# Side-chain swaps in a nanobody directed at a Prevotella amnii AAA domain protein

The starting design is a 120-residue nanobody modelled against an AAA domain-containing protein from Prevotella amnii, possibly a single domain of it. All structures and outcomes described here come from a structural model and, however plausible, remain unverified predictions.

Target sequence: MLLTYQNIDGLTRTGVYISAILAGTLVAERLQTEQTLGLDVTANPKGMAVLHYDTEQSEAQLQENLGKTLRRAGVESVPQFYHSLYLASLSRKDRLKIIRESMALFHHRHGGIHLVVIDGIADLIL

Starting nanobody sequence: QVQLVESGGGLVQAGGSLRLSCAASGSTDGIWNMGWYRQAPGKQREVVATSSFLGSTNYADSVKGRFTISRDNDKNTVDLQMNNLKPEDTADYYCRAGDLPTVGRGPDYWGQGTQVTVSS

In silico complex, binder last:
Amino acid sequence: MLLTYQNIDGLTRTGVYISAILAGTLVAERLQTEQTLGLDVTANPKGMAVLHYDTEQSEAQLQENLGKTLRRAGVESVPQFYHSLYLASLSRKDRLKIIRESMALFHHRHGGIHLVVIDGIADLIL
Amino acid sequence: QVQLVESGGGLVQAGGSLRLSCAASGSTDGIWNMGWYRQAPGKQREVVATSSFLGSTNYADSVKGRFTISRDNDKNTVDLQMNNLKPEDTADYYCRAGDLPTVGRGPDYWGQGTQVTVSS
Repeated sequence: MLLTYQNIDGLTRTGVYISAILAGTLVAERLQTEQTLGLDVTANPKGMAVLHYDTEQSEAQLQENLGKTLRRAGVESVPQFYHSLYLASLSRKDRLKIIRESMALFHHRHGGIHLVVIDGIADLIL
Repeated sequence: QVQLVESGGGLVQAGGSLRLSCAASGSTDGIWNMGWYRQAPGKQREVVATSSFLGSTNYADSVKGRFTISRDNDKNTVDLQMNNLKPEDTADYYCRAGDLPTVGRGPDYWGQGTQVTVSS
């Protein structure tokens, strides 16, 4: 199957798989693998934090992508445990500080962390 | 929306102590940084002390050793214990809370302020 620049819902190829993984973590019962591009994604019945860090996209772009992820998961609204953080305008030092602080904060608020996705991890290397 | 309410200000003699408290309410799930700022008449607002969620603190040089910031992450409160107060500490004290850069969240929030007056 060819999923190049004609991406599903306008996402890049990497972004489509990230969206599928995130979608599987937003629900209490495991999604069918057809909904998650053949991936077997562990569901999130405890509602622990799902954290998506992005070092490249704007808040507006991430908001649009979140809508696509919700549609894939079949949910109407953003779960309270899901947080998407836009880090593109921050320095490398500030990105690392925000990641550490937010992981601790959301671990505390949601009783644990279910998944962390770091999109653009190369921008964090010192 | 986040609302910050300060309390504990008042009149105190030099050498005395006061404890300021700030409580955050509303959509507080993303509040990671909290702190105290002050503004004396005719002066610019300045940072007094800050505390991050993980407990990283910063103090203005003029208050180090006399003031202690403490934070309750469960209650979303930040307190400022002010000891050995001096007339130059007289100011309006403001609580500040910083939100994380999460999709759909707002920027920093400020309280209405509480007055501290230190008489000689």

Residues are numbered sequentially along each chain, not by an antibody numbering scheme.

The nanobody lies across a target helix running from Lys97 to Arg109 and an adjacent strand, His83 to Tyr86. Trp32 of CDR1 and Ser52, Phe53 and Leu54 of CDR2 gather around the helix's Glu101, while framework residues Asn73, Asp74 and Asn76 hydrogen-bond to its His108 and Arg109. CDR3 follows the strand and reaches a second helix at the target's Glu59, Leu62 and Gln63.

Each trial makes one swap in the parent sequence, the best design so far, and is judged against it.

## Trial 1: P101G

Pro101 in CDR3 rests against the target's Tyr86 and Ile98 and forms a backbone hydrogen bond with Tyr86. Replacing it with glycine is predicted to diminish binding sharply. The model can no longer place the nanobody with confidence. Proline's ring probably supplies both a nonpolar surface and the rigidity that aligns the loop with the strand, and glycine offers neither.

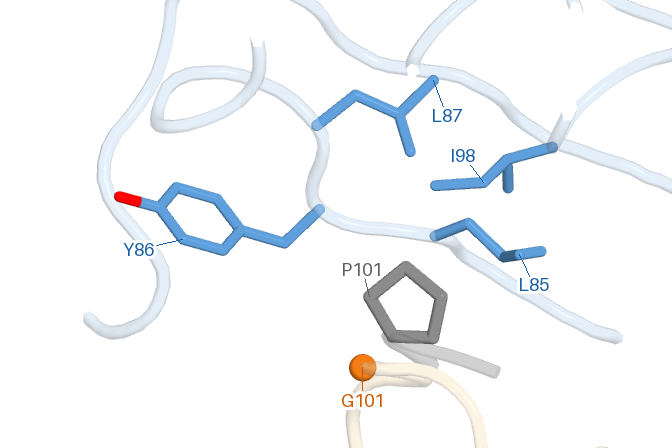
P101G beside the target's Leu85, Tyr86, Leu87 and Ile98, with the old side chain gray, the new one orange and target residues blue. The close-ups each come from a single predicted structure, whose polar contacts are dashed; the description keeps to bonds found in a majority of the models.

## Trial 2: V103T

Val103 of CDR3 contacts the target's Glu59, Leu62, Gln63 and Ser84, pairing its backbone with that of Ser84. Threonine, similar in shape but bearing a hydroxyl, is predicted to be harmless, though no improvement. It holds no stable contact with the target, while the backbone of the nanobody's Asp29 gains a hydrogen bond to target Arg109. That gain may offset the loss. The parent sequence is kept.

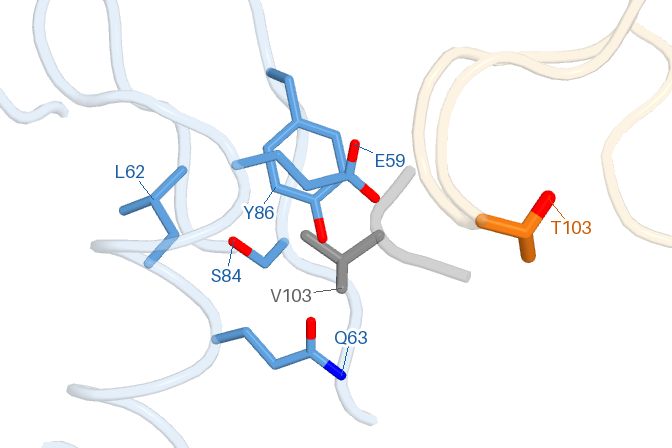
V103T with the target's Glu59, Leu62, Gln63, Ser84 and Tyr86.

## Trial 3: R105L

Arg105 in CDR3 only grazes the target's Glu59 and His83. The leucine variant is expected to be a weaker binder. Leucine makes no lasting contact, and two other contacts disappear: nanobody Leu100 with target Ile98, and nanobody Val103 with target Glu59. The arginine may help position the loop, perhaps through attraction to the acidic Glu59.

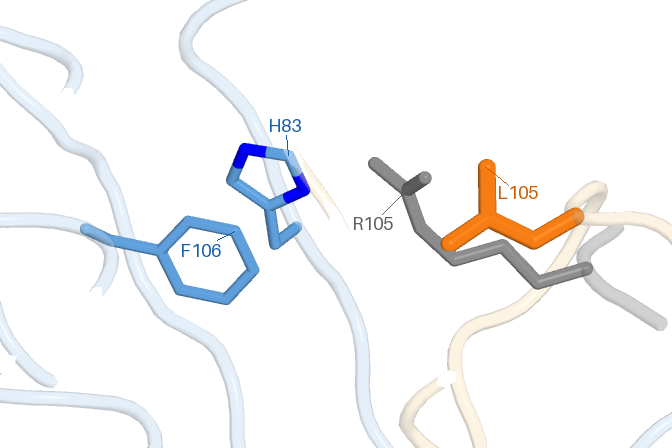
R105L near the target's His83 and Phe106.

## Trial 4: T102N

Thr102 of CDR3 leans on Leu85 in the target strand. With asparagine here, the design scores about level with the parent sequence and is not adopted. The new side chain lies against the target's His83 and hydrogen-bonds to it and to the Ser84 backbone. These bonds may do little more than repay the cost of removing water from the amide and giving up Leu85.

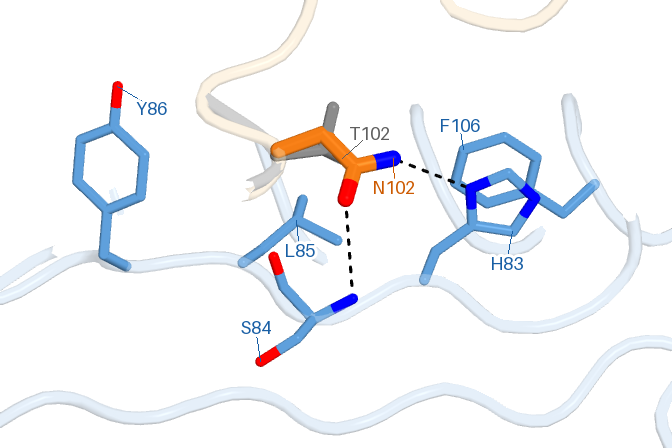
T102N alongside target residues His83 to Tyr86 and Phe106.

## Trial 5: W32Y

Trp32 in CDR1 covers Lys97, Ile98 and Glu101 of the target helix. Exchanging it for tyrosine is predicted to be harmful. Tyrosine touches only Glu101, and the nanobody's Leu100 also loses target Ile98. A single ring seems too small to span the nonpolar surface formed by Ile98 and the stem of Lys97.

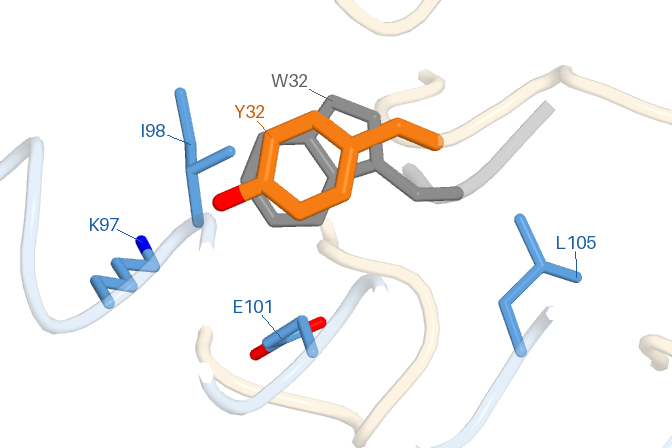
W32Y with the target's Lys97, Ile98, Glu101 and Leu105.

## Trial 6: L54V

Leu54 of CDR2 sits against the target's Arg100, Glu101 and Ala104, and its backbone hydrogen-bonds to Glu101. Shortening it to valine leaves predicted binding essentially unchanged. Valine keeps both interactions with Glu101 but no longer reaches Arg100 or Ala104, so those contacts appear dispensable in this setting. Leucine stays in the parent sequence.

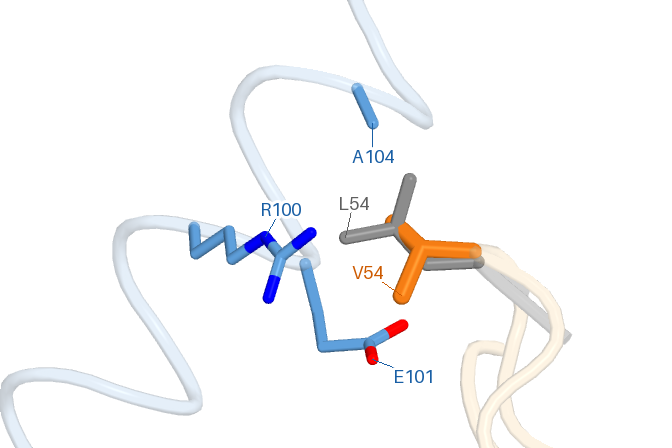
L54V facing the target's Arg100, Glu101 and Ala104.

## Trial 7: S52T

Ser52 in CDR2 hydrogen-bonds to the target's Glu101. Threonine in its place is predicted to boost binding, and the variant becomes the parent sequence. The hydrogen bond survives, and the residue now also packs against Glu101, although the nanobody's Val103 loses touch with target Glu59. The added methyl group probably tightens the fit around the glutamate, and the branched side chain may steady the hydroxyl.

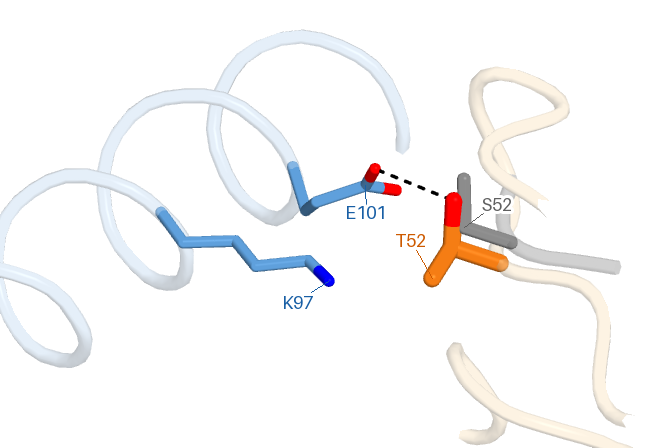
S52T next to the target's Lys97 and Glu101.

## Trial 8: L54V

The valine swap is repeated, now with Thr52 nearby and with Leu54 still contacting the target's Arg100, Glu101 and Ala104. This variant scores far below the parent sequence, and no reliable binding orientation emerges. Threonine and valine both branch at the beta carbon, and two such residues may strain this short stretch of CDR2 where one does not. A swap tolerated in one sequence cannot be assumed safe in another.

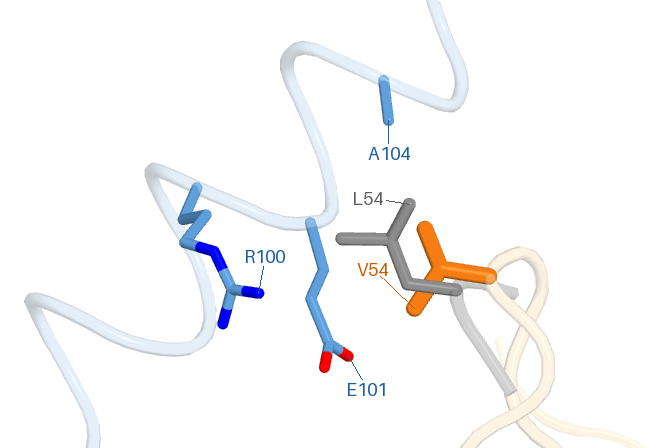
L54V in the Thr52 design, with the target's Arg100, Glu101 and Ala104.

## Trial 9: T102I

The nanobody's Thr102, which touches target Leu85, is changed to isoleucine. The design is expected to be neither a stronger nor a weaker binder, so threonine remains. Isoleucine keeps Leu85 and adds the target's Phe106. Since polar and nonpolar replacements both find contacts without benefit, this position seems to be a permissive one.

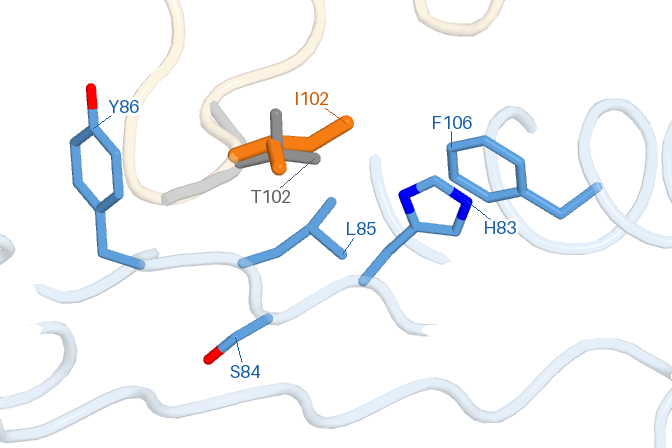
T102I beside target residues His83 to Tyr86 and Phe106.

## Trial 10: L54Y

Tyrosine replaces the nanobody's Leu54, which lies on the target's Arg100, Glu101 and Ala104. The result is greatly inferior by the score. The model settles on no convincing complex, leaving no contacts to examine. Possibly a rigid aromatic ring cannot be accommodated against the helix without disturbing the CDR2 hydrogen bonds to Glu101.

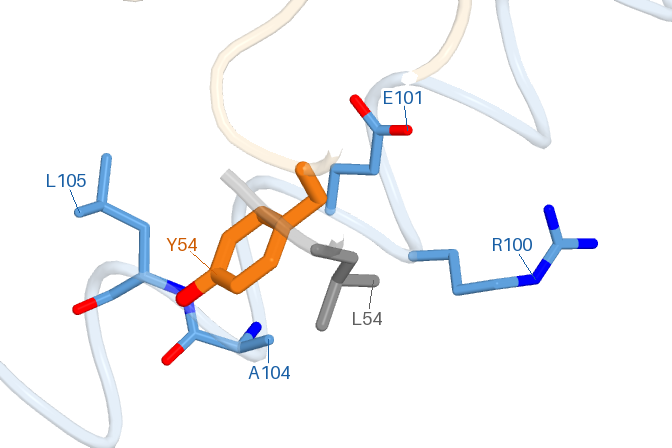
L54Y with the target's Arg100, Glu101, Ala104 and Leu105.

## Trial 11: L54R

Arginine is next to take the place of Leu54 against the target's Arg100, Glu101 and Ala104. This swap is predicted to be harmless but brings no gain, and it is not carried forward. Arginine preserves all three contacts and the backbone hydrogen bond, and the nanobody's Val103 regains target Glu59. Its flexible stem, unbranched at the beta carbon like leucine's, probably stands in for the old side chain. Its positive charge lies close to the target's Arg100, however, which may cancel any benefit.

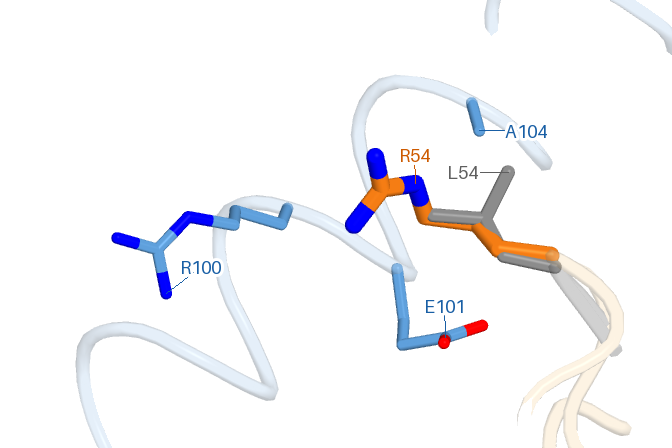
L54R opposite the target's Arg100, Glu101 and Ala104.

## Trial 12: W32V

The nanobody's Trp32, spread over the target's Lys97, Ile98 and Glu101, is reduced to valine. A much weaker binder is expected. Like tyrosine, valine retains only Glu101. The contact partners alone do not explain the larger penalty, but both results suggest that this site needs the breadth of the indole ring.

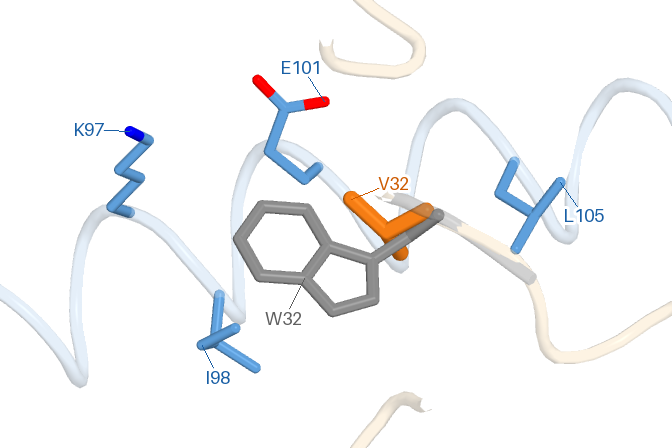
W32V near the target's Lys97, Ile98, Glu101 and Leu105.

## Trial 13: G104A

Gly104 in CDR3 hydrogen-bonds through its backbone to the target's Glu59. Converting it to alanine is predicted to be very harmful. The hydrogen bond persists, so the contacts do not account for the drop. One possibility is that the loop needs a backbone conformation that glycine adopts more easily than residues with side chains.

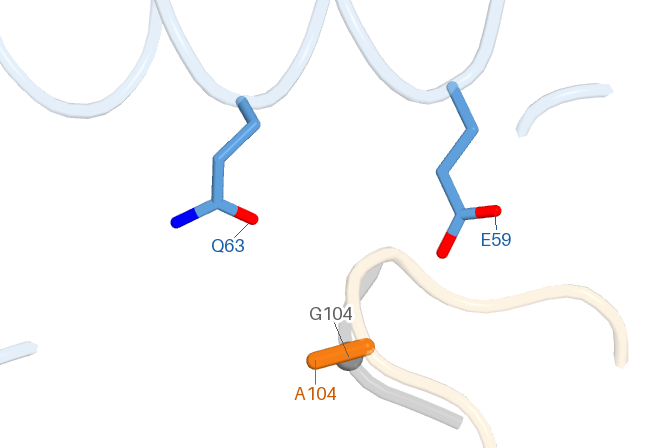
G104A with the target's Glu59 and Gln63.

## Trial 14: S56G

Ser56 of CDR2 makes only marginal contact with the target's Lys97 and Glu101. The glycine variant scores much the same as the parent sequence, which is retained. Glycine has no consistent target partner, and the nanobody's Thr102 shifts from target Leu85 to His83. The serine side chain appears to contribute little.

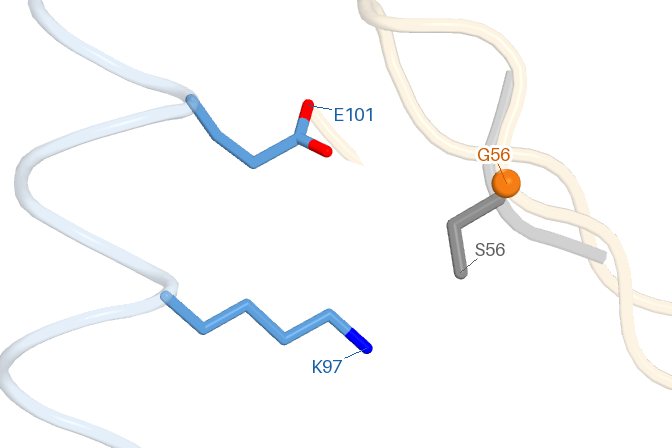
S56G near the target's Lys97 and Glu101.

## Trial 15: F53N

Phe53 in CDR2 lies over the target's Ala104, Leu105 and His108, with a backbone hydrogen bond to Glu101. Asparagine here is predicted to diminish binding severely. No dependable placement of the nanobody remains. A small polar amide is probably a poor cover for the largely nonpolar helix face that the phenyl ring occupies.

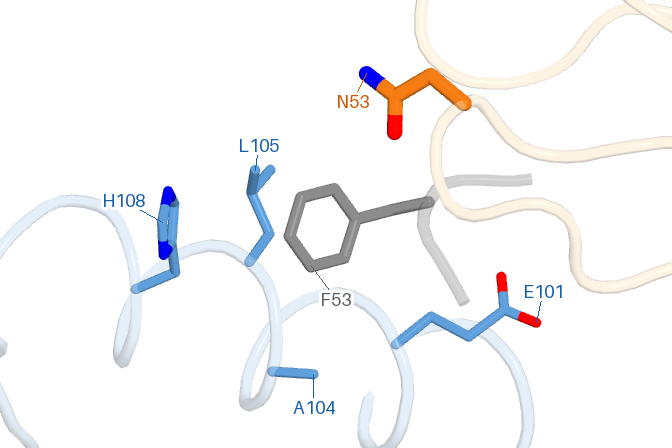
F53N with the target's Glu101, Ala104, Leu105 and His108.

## Trial 16: L100A

In the current parent sequence, Leu100 of CDR3 sits between strand and helix, touching the target's Leu85, Ile98, Ser102, Leu105 and Phe106. Trimming it to alanine gives a design that is inferior by the score. Alanine merely brushes Leu105 and Phe106.

The surrounding interface also shifts. The nanobody's Asp29 and Gly30 pick up target Arg109, its Trp32 trades target Lys97 for Ser102, and its Asp74 and Asn76 lose their hydrogen bonds to the helix. The likely cause is a hydrophobic pocket left unfilled.

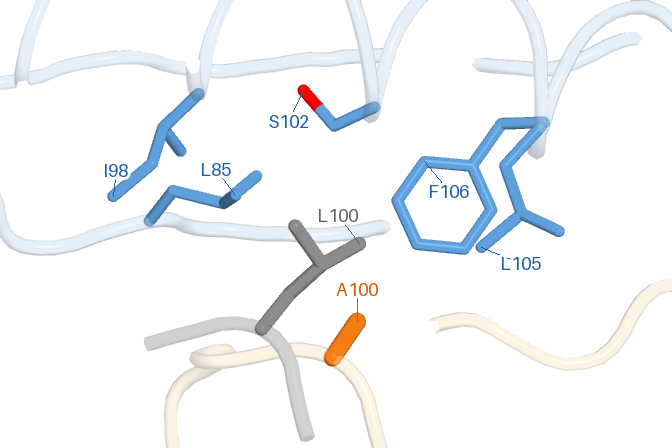
L100A among the target's Leu85, Ile98, Ser102, Leu105 and Phe106.

## Trial 17: L100M

The same Leu100, enclosed by the target's Leu85, Ile98, Ser102, Leu105 and Phe106, is swapped for methionine. This is predicted to be helpful, and the variant takes over as the parent sequence. Methionine keeps all five partners and adds target Glu101, while the nanobody's Thr102 moves from target Leu85 to His83. A longer, more flexible nonpolar chain probably fills the pocket better, consistent with the penalty for alanine.

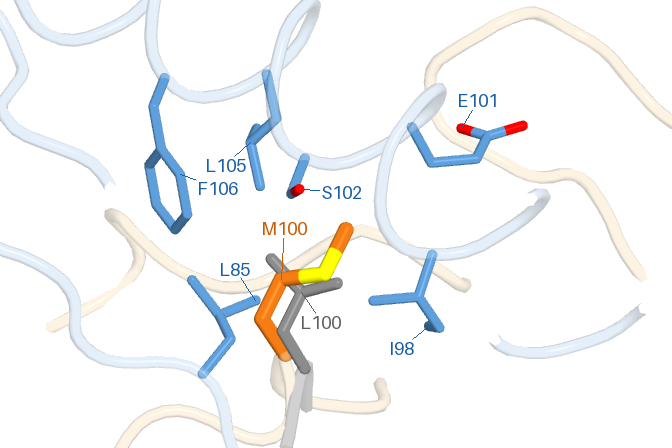
L100M among the target's Leu85, Ile98, Glu101, Ser102, Leu105 and Phe106.

## Trial 18: G104Y

The nanobody's Gly104, whose backbone bonds to target Glu59, is replaced by tyrosine. The variant scores below the parent sequence. The ring reaches the target's Leu66 and Val78, but the Glu59 bond is gone.

Elsewhere, the nanobody's Gly30, Trp32 and Ser56 gain contacts with target Arg109, Leu105 and Lys97, respectively, while its Phe53, Asn73 and Asp74 lose hydrogen bonds. As with alanine, a side chain may disfavor the loop's preferred shape, with the new contacts perhaps compensating in part.

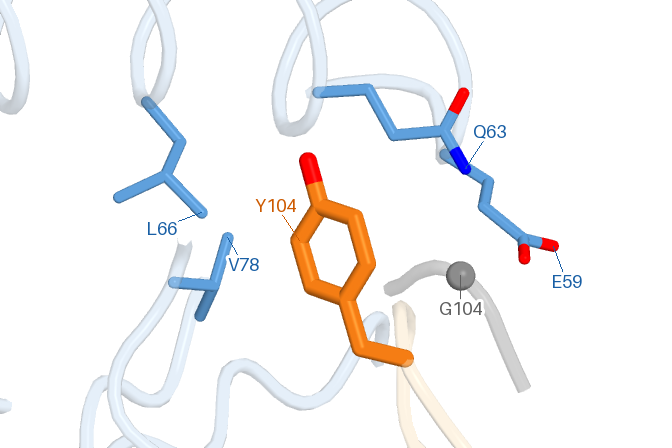
G104Y with the target's Glu59, Gln63, Leu66 and Val78.

## The final design and what the target favors

The best design overall carries S52T/L100M. It scores far above the starting nanobody, although its interface is predicted with only moderate confidence.

Final nanobody sequence: QVQLVESGGGLVQAGGSLRLSCAASGSTDGIWNMGWYRQAPGKQREVVATSTFLGSTNYADSVKGRFTISRDNDKNTVDLQMNNLKPEDTADYYCRAGDMPTVGRGPDYWGQGTQVTVSS

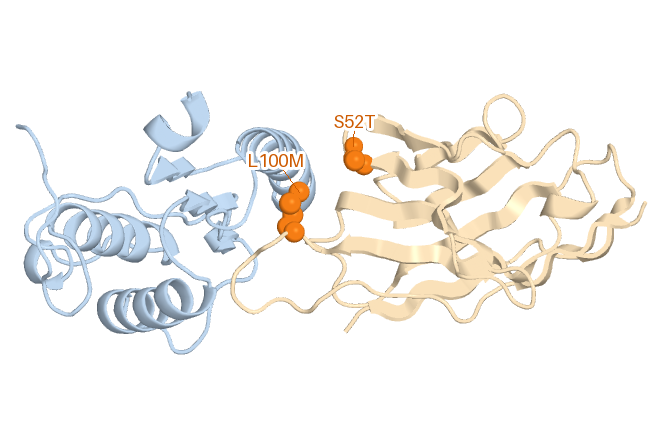
The final complex, with the target pale blue, the nanobody pale orange and the side chains that differ from the start as orange spheres.

The predictions favor a binder that fills the hydrophobic pocket between the target's Leu85 and the helix residues Ile98, Leu105 and Phe106, with methionine the best of those tried at nanobody position 100. Along the helix they favor broad aromatic side chains, Trp32 and Phe53, and a close fit around target Glu101, where Thr52 provides both a hydrogen bond and packing. Beside Thr52, position 54 suits leucine or arginine.

In CDR3, the predictions favor keeping the rigid Pro101 against target Tyr86, Gly104 next to target Glu59, and Arg105 despite its sparse contacts. Nanobody positions 56, 102 and 103 tolerate the swaps tried, and the framework residues that bond to target His108 and Arg109 are untested. The changes to avoid are shrinking the pocket residue or the aromatics, placing valine or tyrosine at position 54 alongside Thr52, loosening the proline, removing the charge at position 105 and adding a side chain at position 104.